# Side-chain replacements in a nanobody against proteasome assembly chaperone 3

Target, proteasome assembly chaperone 3 from Saccharomycetaceae: MFHRESTVELPSQLGGGELSVLAIHFTNQVLLQLRYNGELDTTFEVSRQGLGQLHQMGSNGELRDTMADYKAVSKLGNSDDAKLPVVCTQLAELVFRTVVDGIETFEPRNLLVTMSSKLWYHGSHDFETLMFVLKTIKQMYT

Starting nanobody: QVQLQESGGGLVQPGGSLRLSCAASGTTLRPLLMGWYRQAPGKERELVASISLGGYTYYAESVEGRFTISRDNVKNTLYLQMNSLKPEDTAMYYCRDGLDDSWGQGTQVTVSS

The predicted pose of the binder on its target:
Amino acid sequence: MFHRESTVELPSQLGGGELSVLAIHFTNQVLLQLRYNGELDTTFEVSRQGLGQLHQMGSNGELRDTMADYKAVSKLGNSDDAKLPVVCTQLAELVFRTVVDGIETFEPRNLLVTMSSKLWYHGSHDFETLMFVLKTIKQMYT
Amino acid sequence: QVQLQESGGGLVQPGGSLRLSCAASGTTLRPLLMGWYRQAPGKERELVASISLGGYTYYAESVEGRFTISRDNVKNTLYLQMNSLKPEDTAMYYCRDGLDDSWGQGTQVTVSS
């Protein structure tokens, strides 16, 4: 078990405010918190579909299942917002890819993400917000 | 560090089609999130479309149903298929690696009769 954490401010064009990111790594699961202005209100579980797809790592220098299907399921929170499962899948793609590309040889199959849904209230800026969050997470592992 | 090269722009009549390409080089890591932006004269750059490495897409409302973003993860190339072009689509089009502040040089699209 290990953890990574970072606290940053969102740019003002993305609504500003404090984003605190905590990632806790277990053998087969990662717990990720995206706390915005001190709040968390939504939980998703993201799991890989299919068995053994990551076991072909390194045959051509690439992770084959970086293109694999993920399933995102709401566990807590009352959201019909269709973009949240997509966001959660992209968080999983980054986190699982980062762990595999690092010094860890374990291939996590499960991400439990708890976040503030208010991060994603910016409409036309949702892509920029997602880029900022993904970049913040990536930088925790460098 | 990432070098981006756009191509495929040009002059086309309203209702026409173009396909833009963006080749990414200068790194061994494939970009996780890529997007197309456009900038008309005197206006701010705006996001047109984005796509993740896993294939999840986003489109601006003004282009949804007319534009299709895709990527070839083997060639590390991003595409934008632009159909039913309107004069309002006239702009310089740029690709971007979403996890880096890298921009391409842009390719001009001009829609006029």

Numbering is sequential along each chain, not an antibody scheme. The starting binder lay across target helices bearing hydrophobic residues (Val86, Leu94, Phe127, Met131, Leu134) and polar ones (Gln90, Glu93, Arg97, Lys135). All structures and binding effects here were computed, not measured.

Each step altered the template, meaning the best design so far. Replaced residues are the binder's, and their contact partners are the target's.

## 1. Gly98→Glu

Gly98, in CDR3, only grazed Met131. The Gly98→Glu variant was predicted to associate more readily than the starting design and became the template. In a shifted pose, glutamate packed against Met131 and formed a salt bridge with Lys135, probably supplying reach and charge that glycine lacked.

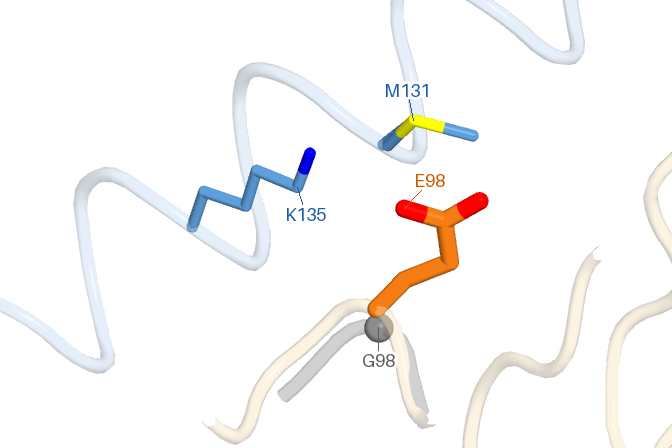
Gly98→Glu near Met131 and Lys135, with the old side chain gray, the new one orange and target residues blue. Only one of the repeated predictions is pictured each time, with dashes for its possible hydrogen bonds; some don't hold up in repeat predictions, and the text doesn't count them.

## 2. Ser52→Tyr

Ser52, in CDR2, hydrogen-bonded to Gln90. Grafting in tyrosine left the predicted grip essentially unchanged, and the template stayed. The ring lay against Gln90, Phe127, Leu130 and Leu134, perhaps offsetting the lost bond.

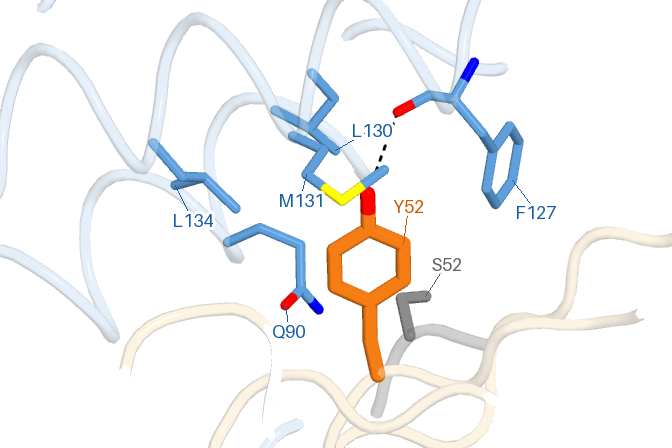
Ser52→Tyr with target Gln90, Phe127, Leu130 and Leu134.

## 3. Leu32→Pro

Leu32, in CDR1, rested on Glu93, Leu94 and Leu134. With proline, predicted affinity fell below the template's. No reliable pose emerged, though proline's short ring and constrained backbone may suit this patch poorly.

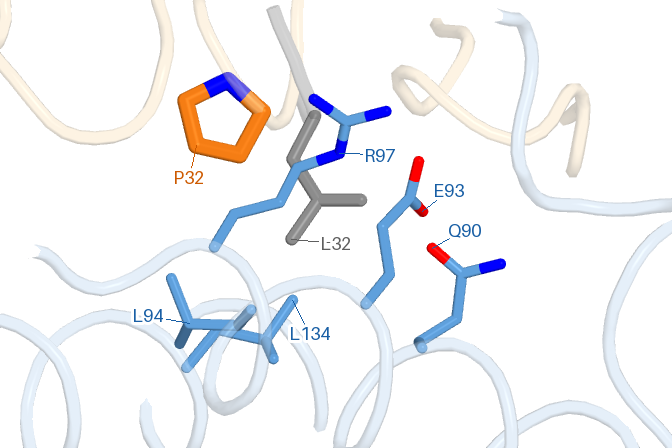
Leu32→Pro with target Glu93, Leu94 and Leu134.

## 4. Leu33→Lys + Tyr58→Asn

Leu33 (CDR1) touched Phe127, Met131 and Leu134, while Tyr58 (CDR2) touched Phe127 and Glu128. Swapping in lysine and asparagine gave a much weaker predicted binder, which was dropped. The model could not place it confidently. Both replacements removed hydrophobic cover from Phe127, but neither could be blamed individually.

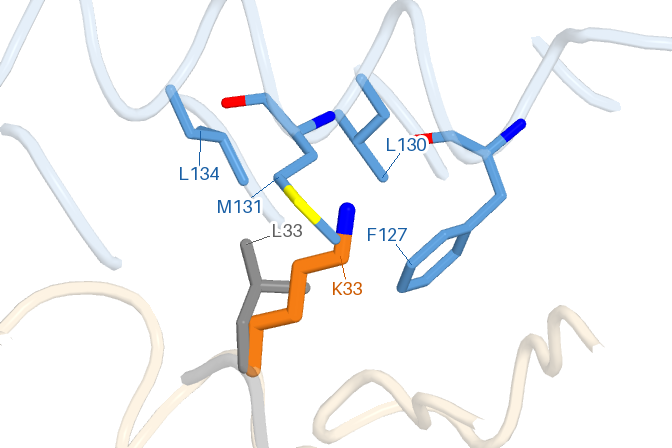
Leu33→Lys overlaid on the earlier pose, near target Phe127, Met131 and Leu134.

## 5. Arg30→Lys

Arg30, in CDR1, contacted the Leu63–Asp65 loop, hydrogen-bonding to its main chain. The lysine variant was expected to bind about as well as the template, which was retained. Lysine kept the Asp65 contact and a backbone bond to Arg97, so the lost loop bonds apparently mattered little.

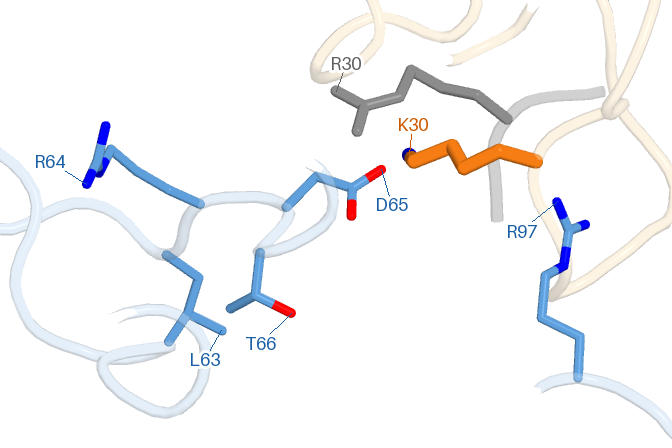
Arg30→Lys with target Leu63, Arg64, Asp65 and Arg97.

## 6. Leu32→Asp + Leu99→Tyr

Leu32 sat against Glu93, Leu94 and Leu134, and Leu99 (CDR3) against Leu134, Lys135 and Lys138. The double variant was predicted to associate less readily and was set aside. Its pose was uncertain. A carboxylate beside the target's leucines could have been costly, although the two effects were not separated.

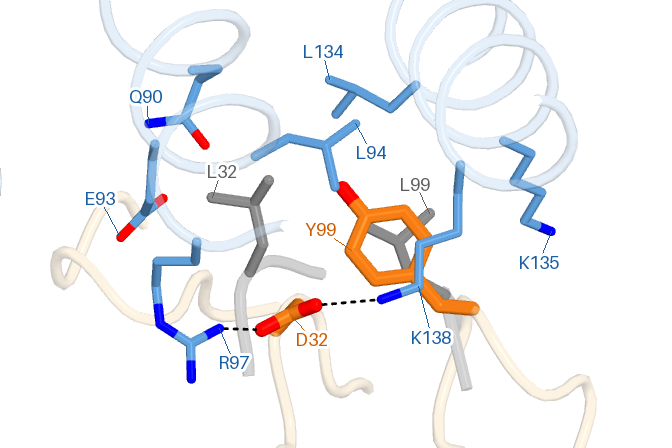
Leu32→Asp + Leu99→Tyr with target Glu93, Leu94, Leu134 and Lys138.

## 7. Ser50→Phe

Ser50, in CDR2, abutted Phe127. Introducing phenylalanine loosened the predicted grip, so serine stayed. The ring still met Phe127, but the binder moved and its Arg30 lost hydrogen bonds to the target loop, suggesting too little room for the added bulk.

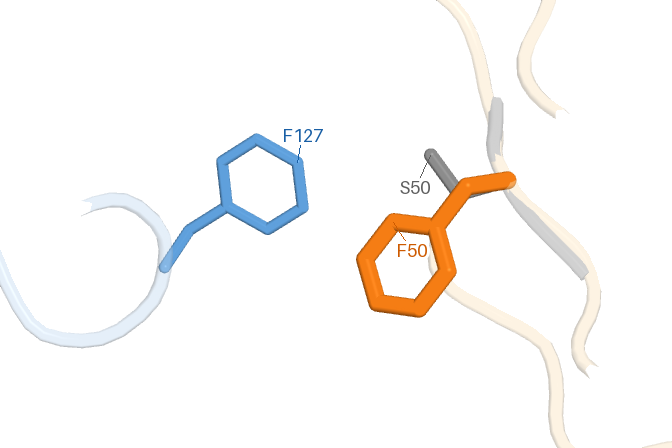
Ser50→Phe beside target Phe127, with the old binder overlaid on the new pose.

## 8. Leu53→Tyr + Tyr58→Val

In CDR2, Leu53 touched Met67, and Tyr58 lay on Phe127 and Glu128. Together, these replacements lowered predicted affinity and were discarded. Without a dependable pose, crowding at position 53 could not be distinguished from lost reach at 58.

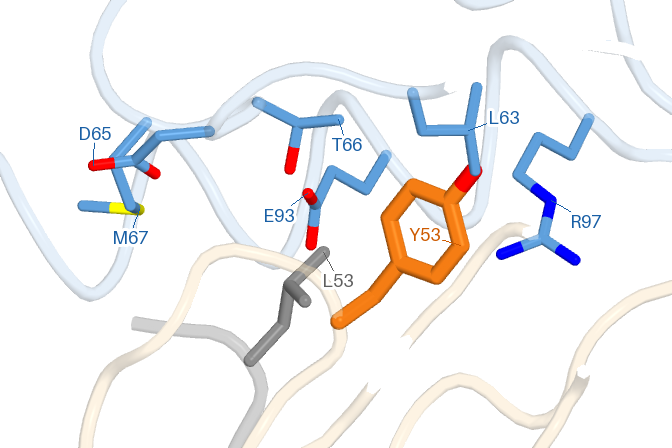
Leu53→Tyr with target Thr66, Met67 and Glu93.

## 9. Leu29→Tyr

Leu29, in CDR1, leaned on Arg97. Swapping in tyrosine produced a much stronger predicted binder, which became the template. Arg97 remained the partner, and an aromatic face may suit its flat, charged guanidinium better than leucine does. Elsewhere, binder Ser52, Gly54 and Tyr56 gained contacts with target Phe127, Gln90 and Asp126, respectively.

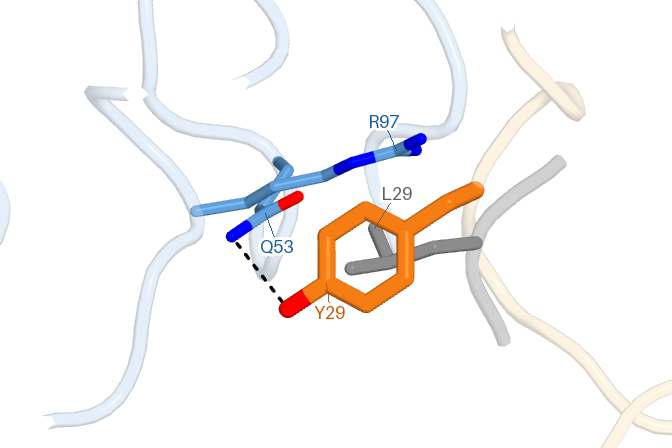
Leu29→Tyr with target Gln53 and Arg97.

## 10. Leu53→Ile

Leu53 now rested against Glu93. The isoleucine variant was predicted to bind more avidly and was carried forward. It touched Met67 and Gln90 as well as Glu93, suggesting that branching nearer the backbone fitted this space better at the same volume.

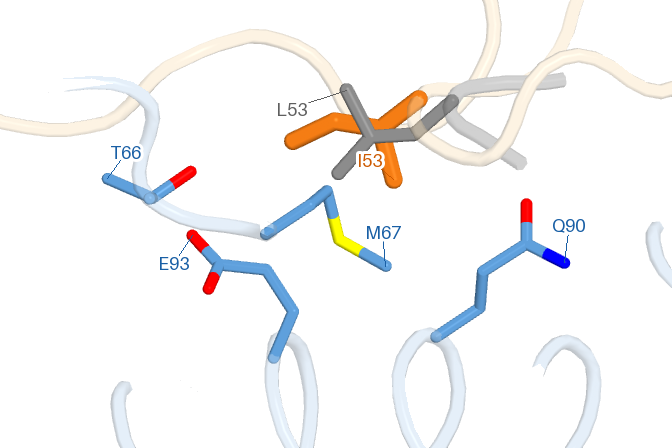
Leu53→Ile with target Met67, Gln90 and Glu93.

## 11. Gly54→Lys

Gly54, in CDR2, made a backbone hydrogen bond to Gln90. With lysine, the binder was predicted to associate far less readily, and the template stood. Lysine bonded to the Ala68 backbone and touched Tyr70 and Gln90, but the pose moved and binder Ile53 left Met67 and Glu93. A long side chain probably displaced this closely seated loop.

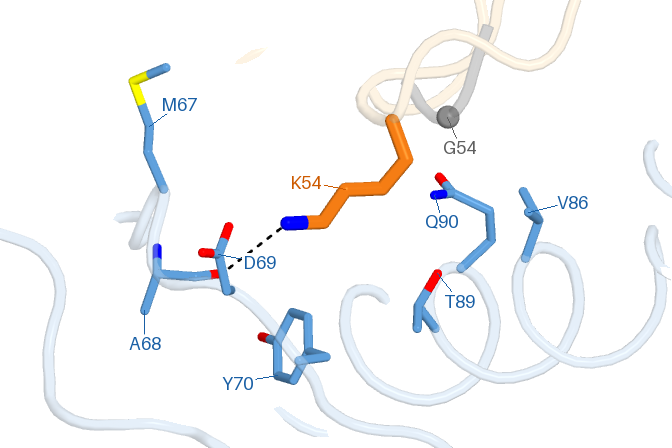
Gly54→Lys with target Ala68, Tyr70 and Gln90.

## 12. Ser52→Ile

Ser52 now touched Phe127 besides bonding to Gln90. Grafting in isoleucine greatly loosened the predicted grip, so it was not kept. Both partners remained in contact, but the hydrogen bond disappeared, apparently without the compensating reach that tyrosine had offered on an earlier template.

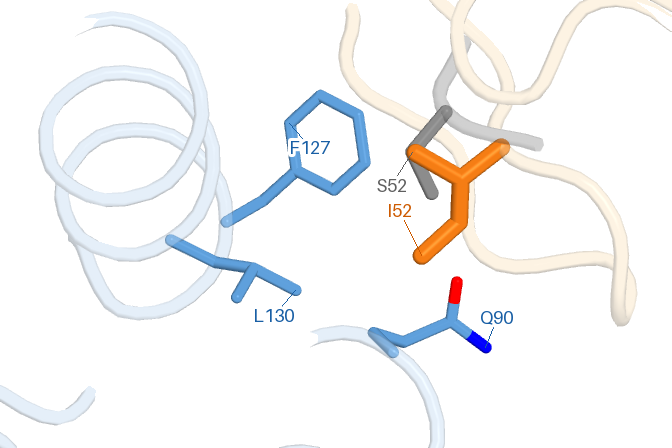
Ser52→Ile with target Gln90, Phe127 and Leu130.

## 13. Ile53→Trp

Ile53 nestled among Met67, Gln90 and Glu93. Tryptophan lowered predicted affinity sharply, leaving the template in place. It reached Thr66 but gave up Gln90, and binder residues 32, 33 and 52 each lost a contact. The indole was probably too large.

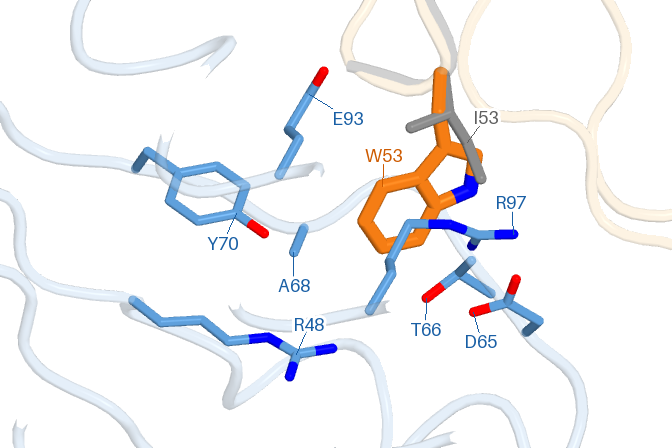
Ile53→Trp near target Thr66 and Glu93, with the old binder overlaid on the new pose.

## 14. Leu32→Phe + Tyr56→His

Leu32 contacted Glu93, Leu94 and Arg97. Tyr56, in CDR2, spanned Val86, Val87, Asp126, Phe127 and Leu130 and bonded to the Lys83 backbone. Swapping both gave a far weaker predicted binder, which was abandoned. In a shifted pose, phenylalanine kept leucine's partners, whereas histidine touched only Val86 and Gln90. Either added bulk at 32 or reduced coverage at 56 could have contributed.

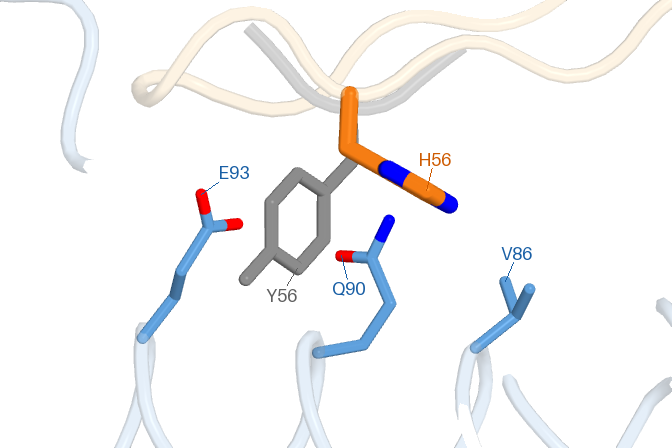
Tyr56→His near target Val86 and Gln90, with the old binder overlaid on the new pose.

## 15. Leu32→Ile + Tyr58→Arg

Leu32 again bordered Glu93, Leu94 and Arg97, and Tyr58 covered Phe127 and Glu128. This variant was expected to bind more avidly and became the template. Isoleucine retained Glu93 and Leu94, arginine retained both of tyrosine's partners, and binder Leu33 and Leu99 each gained a contact. Positive charge near Glu128 may have helped, but neither replacement was tested alone.

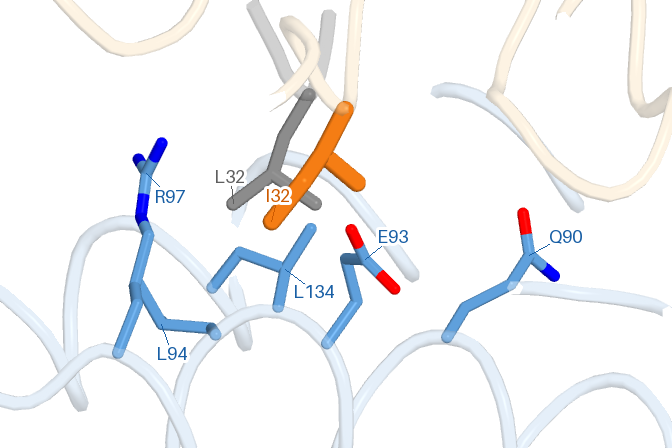
Leu32→Ile with target Glu93, Leu94 and Arg97.

## 16. Ile32→Asp

Ile32 packed against Glu93 and Leu94. The aspartate variant was predicted to associate much less readily and was passed over. The binder shifted, and aspartate formed salt bridges with Arg97 and Lys138. These apparently could not repay the lost nonpolar packing, consistent with step 6.

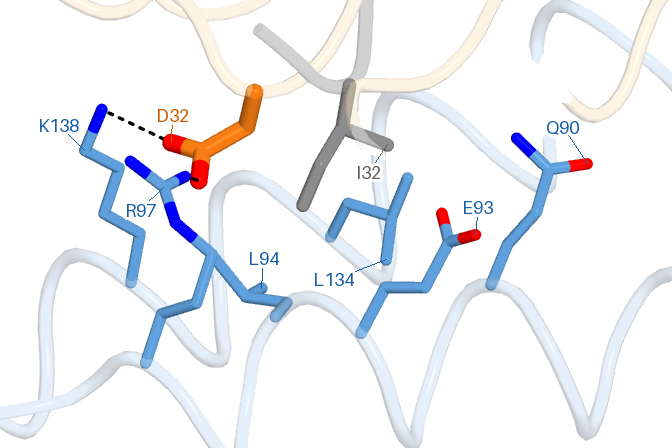
Ile32→Asp with target Glu93, Leu94, Arg97 and Lys138.

## 17. Tyr56→Met

Tyr56 covered Val86, Val87, Asp126, Phe127 and Leu130. Substituting methionine left the predicted grip about the same, and tyrosine was retained. Methionine reached only Asp126 and Leu130, but binder Arg58 gained a salt bridge with Glu128, possibly balancing the loss.

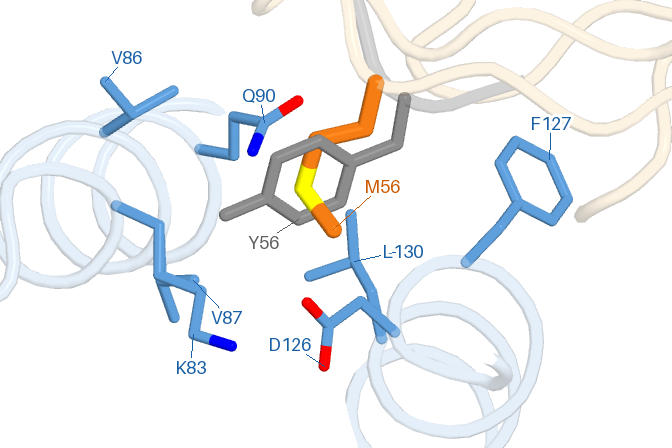
Tyr56→Met with target Val86, Asp126, Phe127 and Leu130.

## 18. Ser52→Gly

Ser52 still bonded to Gln90 and touched Phe127. Glycine reduced predicted affinity greatly and was not adopted. It only brushed Asp65 and Gln90, the pose changed, and binder Gly54 lost its own bond to Gln90. Serine therefore seemed to help hold CDR2 in place.

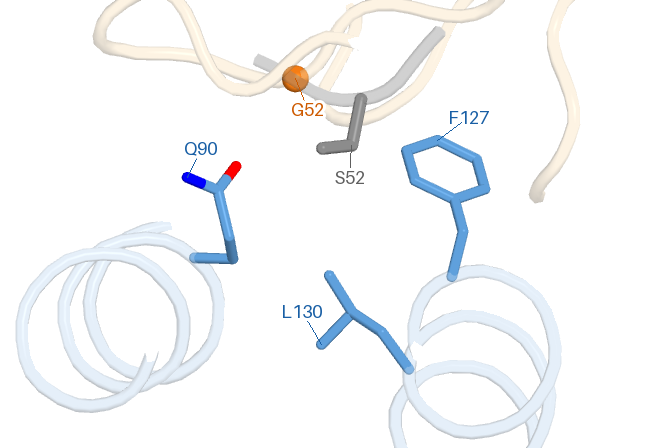
Ser52→Gly with target Gln90, Phe127 and Leu130.

## The best design and what the target favored

The best design came from step 15 and carried Leu29→Tyr + Leu32→Ile + Leu53→Ile + Tyr58→Arg + Gly98→Glu. It was predicted to bind far better than the starting nanobody, with a confidently modelled interface.

Final sequence: QVQLQESGGGLVQPGGSLRLSCAASGTTYRPILMGWYRQAPGKERELVASISIGGYTRYAESVEGRFTISRDNVKNTLYLQMNSLKPEDTAMYYCRDELDDSWGQGTQVTVSS

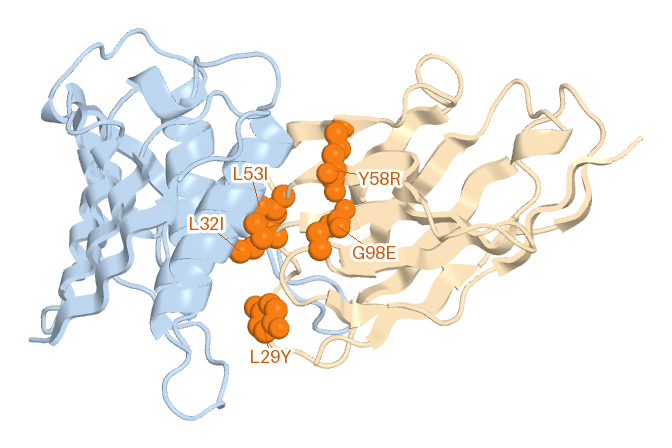
The final complex, with the target pale blue, the binder pale orange and side chains differing from the start as orange spheres.

The predictions favored hydrophobic cover for target Phe127, Leu130, Met131 and Leu134, supplied by binder Leu33, Leu99 and Tyr56, with methionine tolerated at 56. They also favored an aromatic residue at binder position 29 against target Arg97, and medium-sized aliphatic residues at 32 and 53 on either side of target Glu93. Small residues suited CDR2: Ser50 beside target Phe127, and Ser52 and Gly54 hydrogen-bonded to target Gln90.

Charge appeared most useful beside oppositely charged target residues, as with binder Arg58 near Glu128 and Glu98 near Lys135, although Arg58 was never isolated and the Glu98 salt bridge was absent from the final model. The predictions argued against aspartate or proline at 32, phenylalanine at 50, tryptophan at 53, lysine at 54, and giving up the hydrogen bond at 52 without broad packing in return.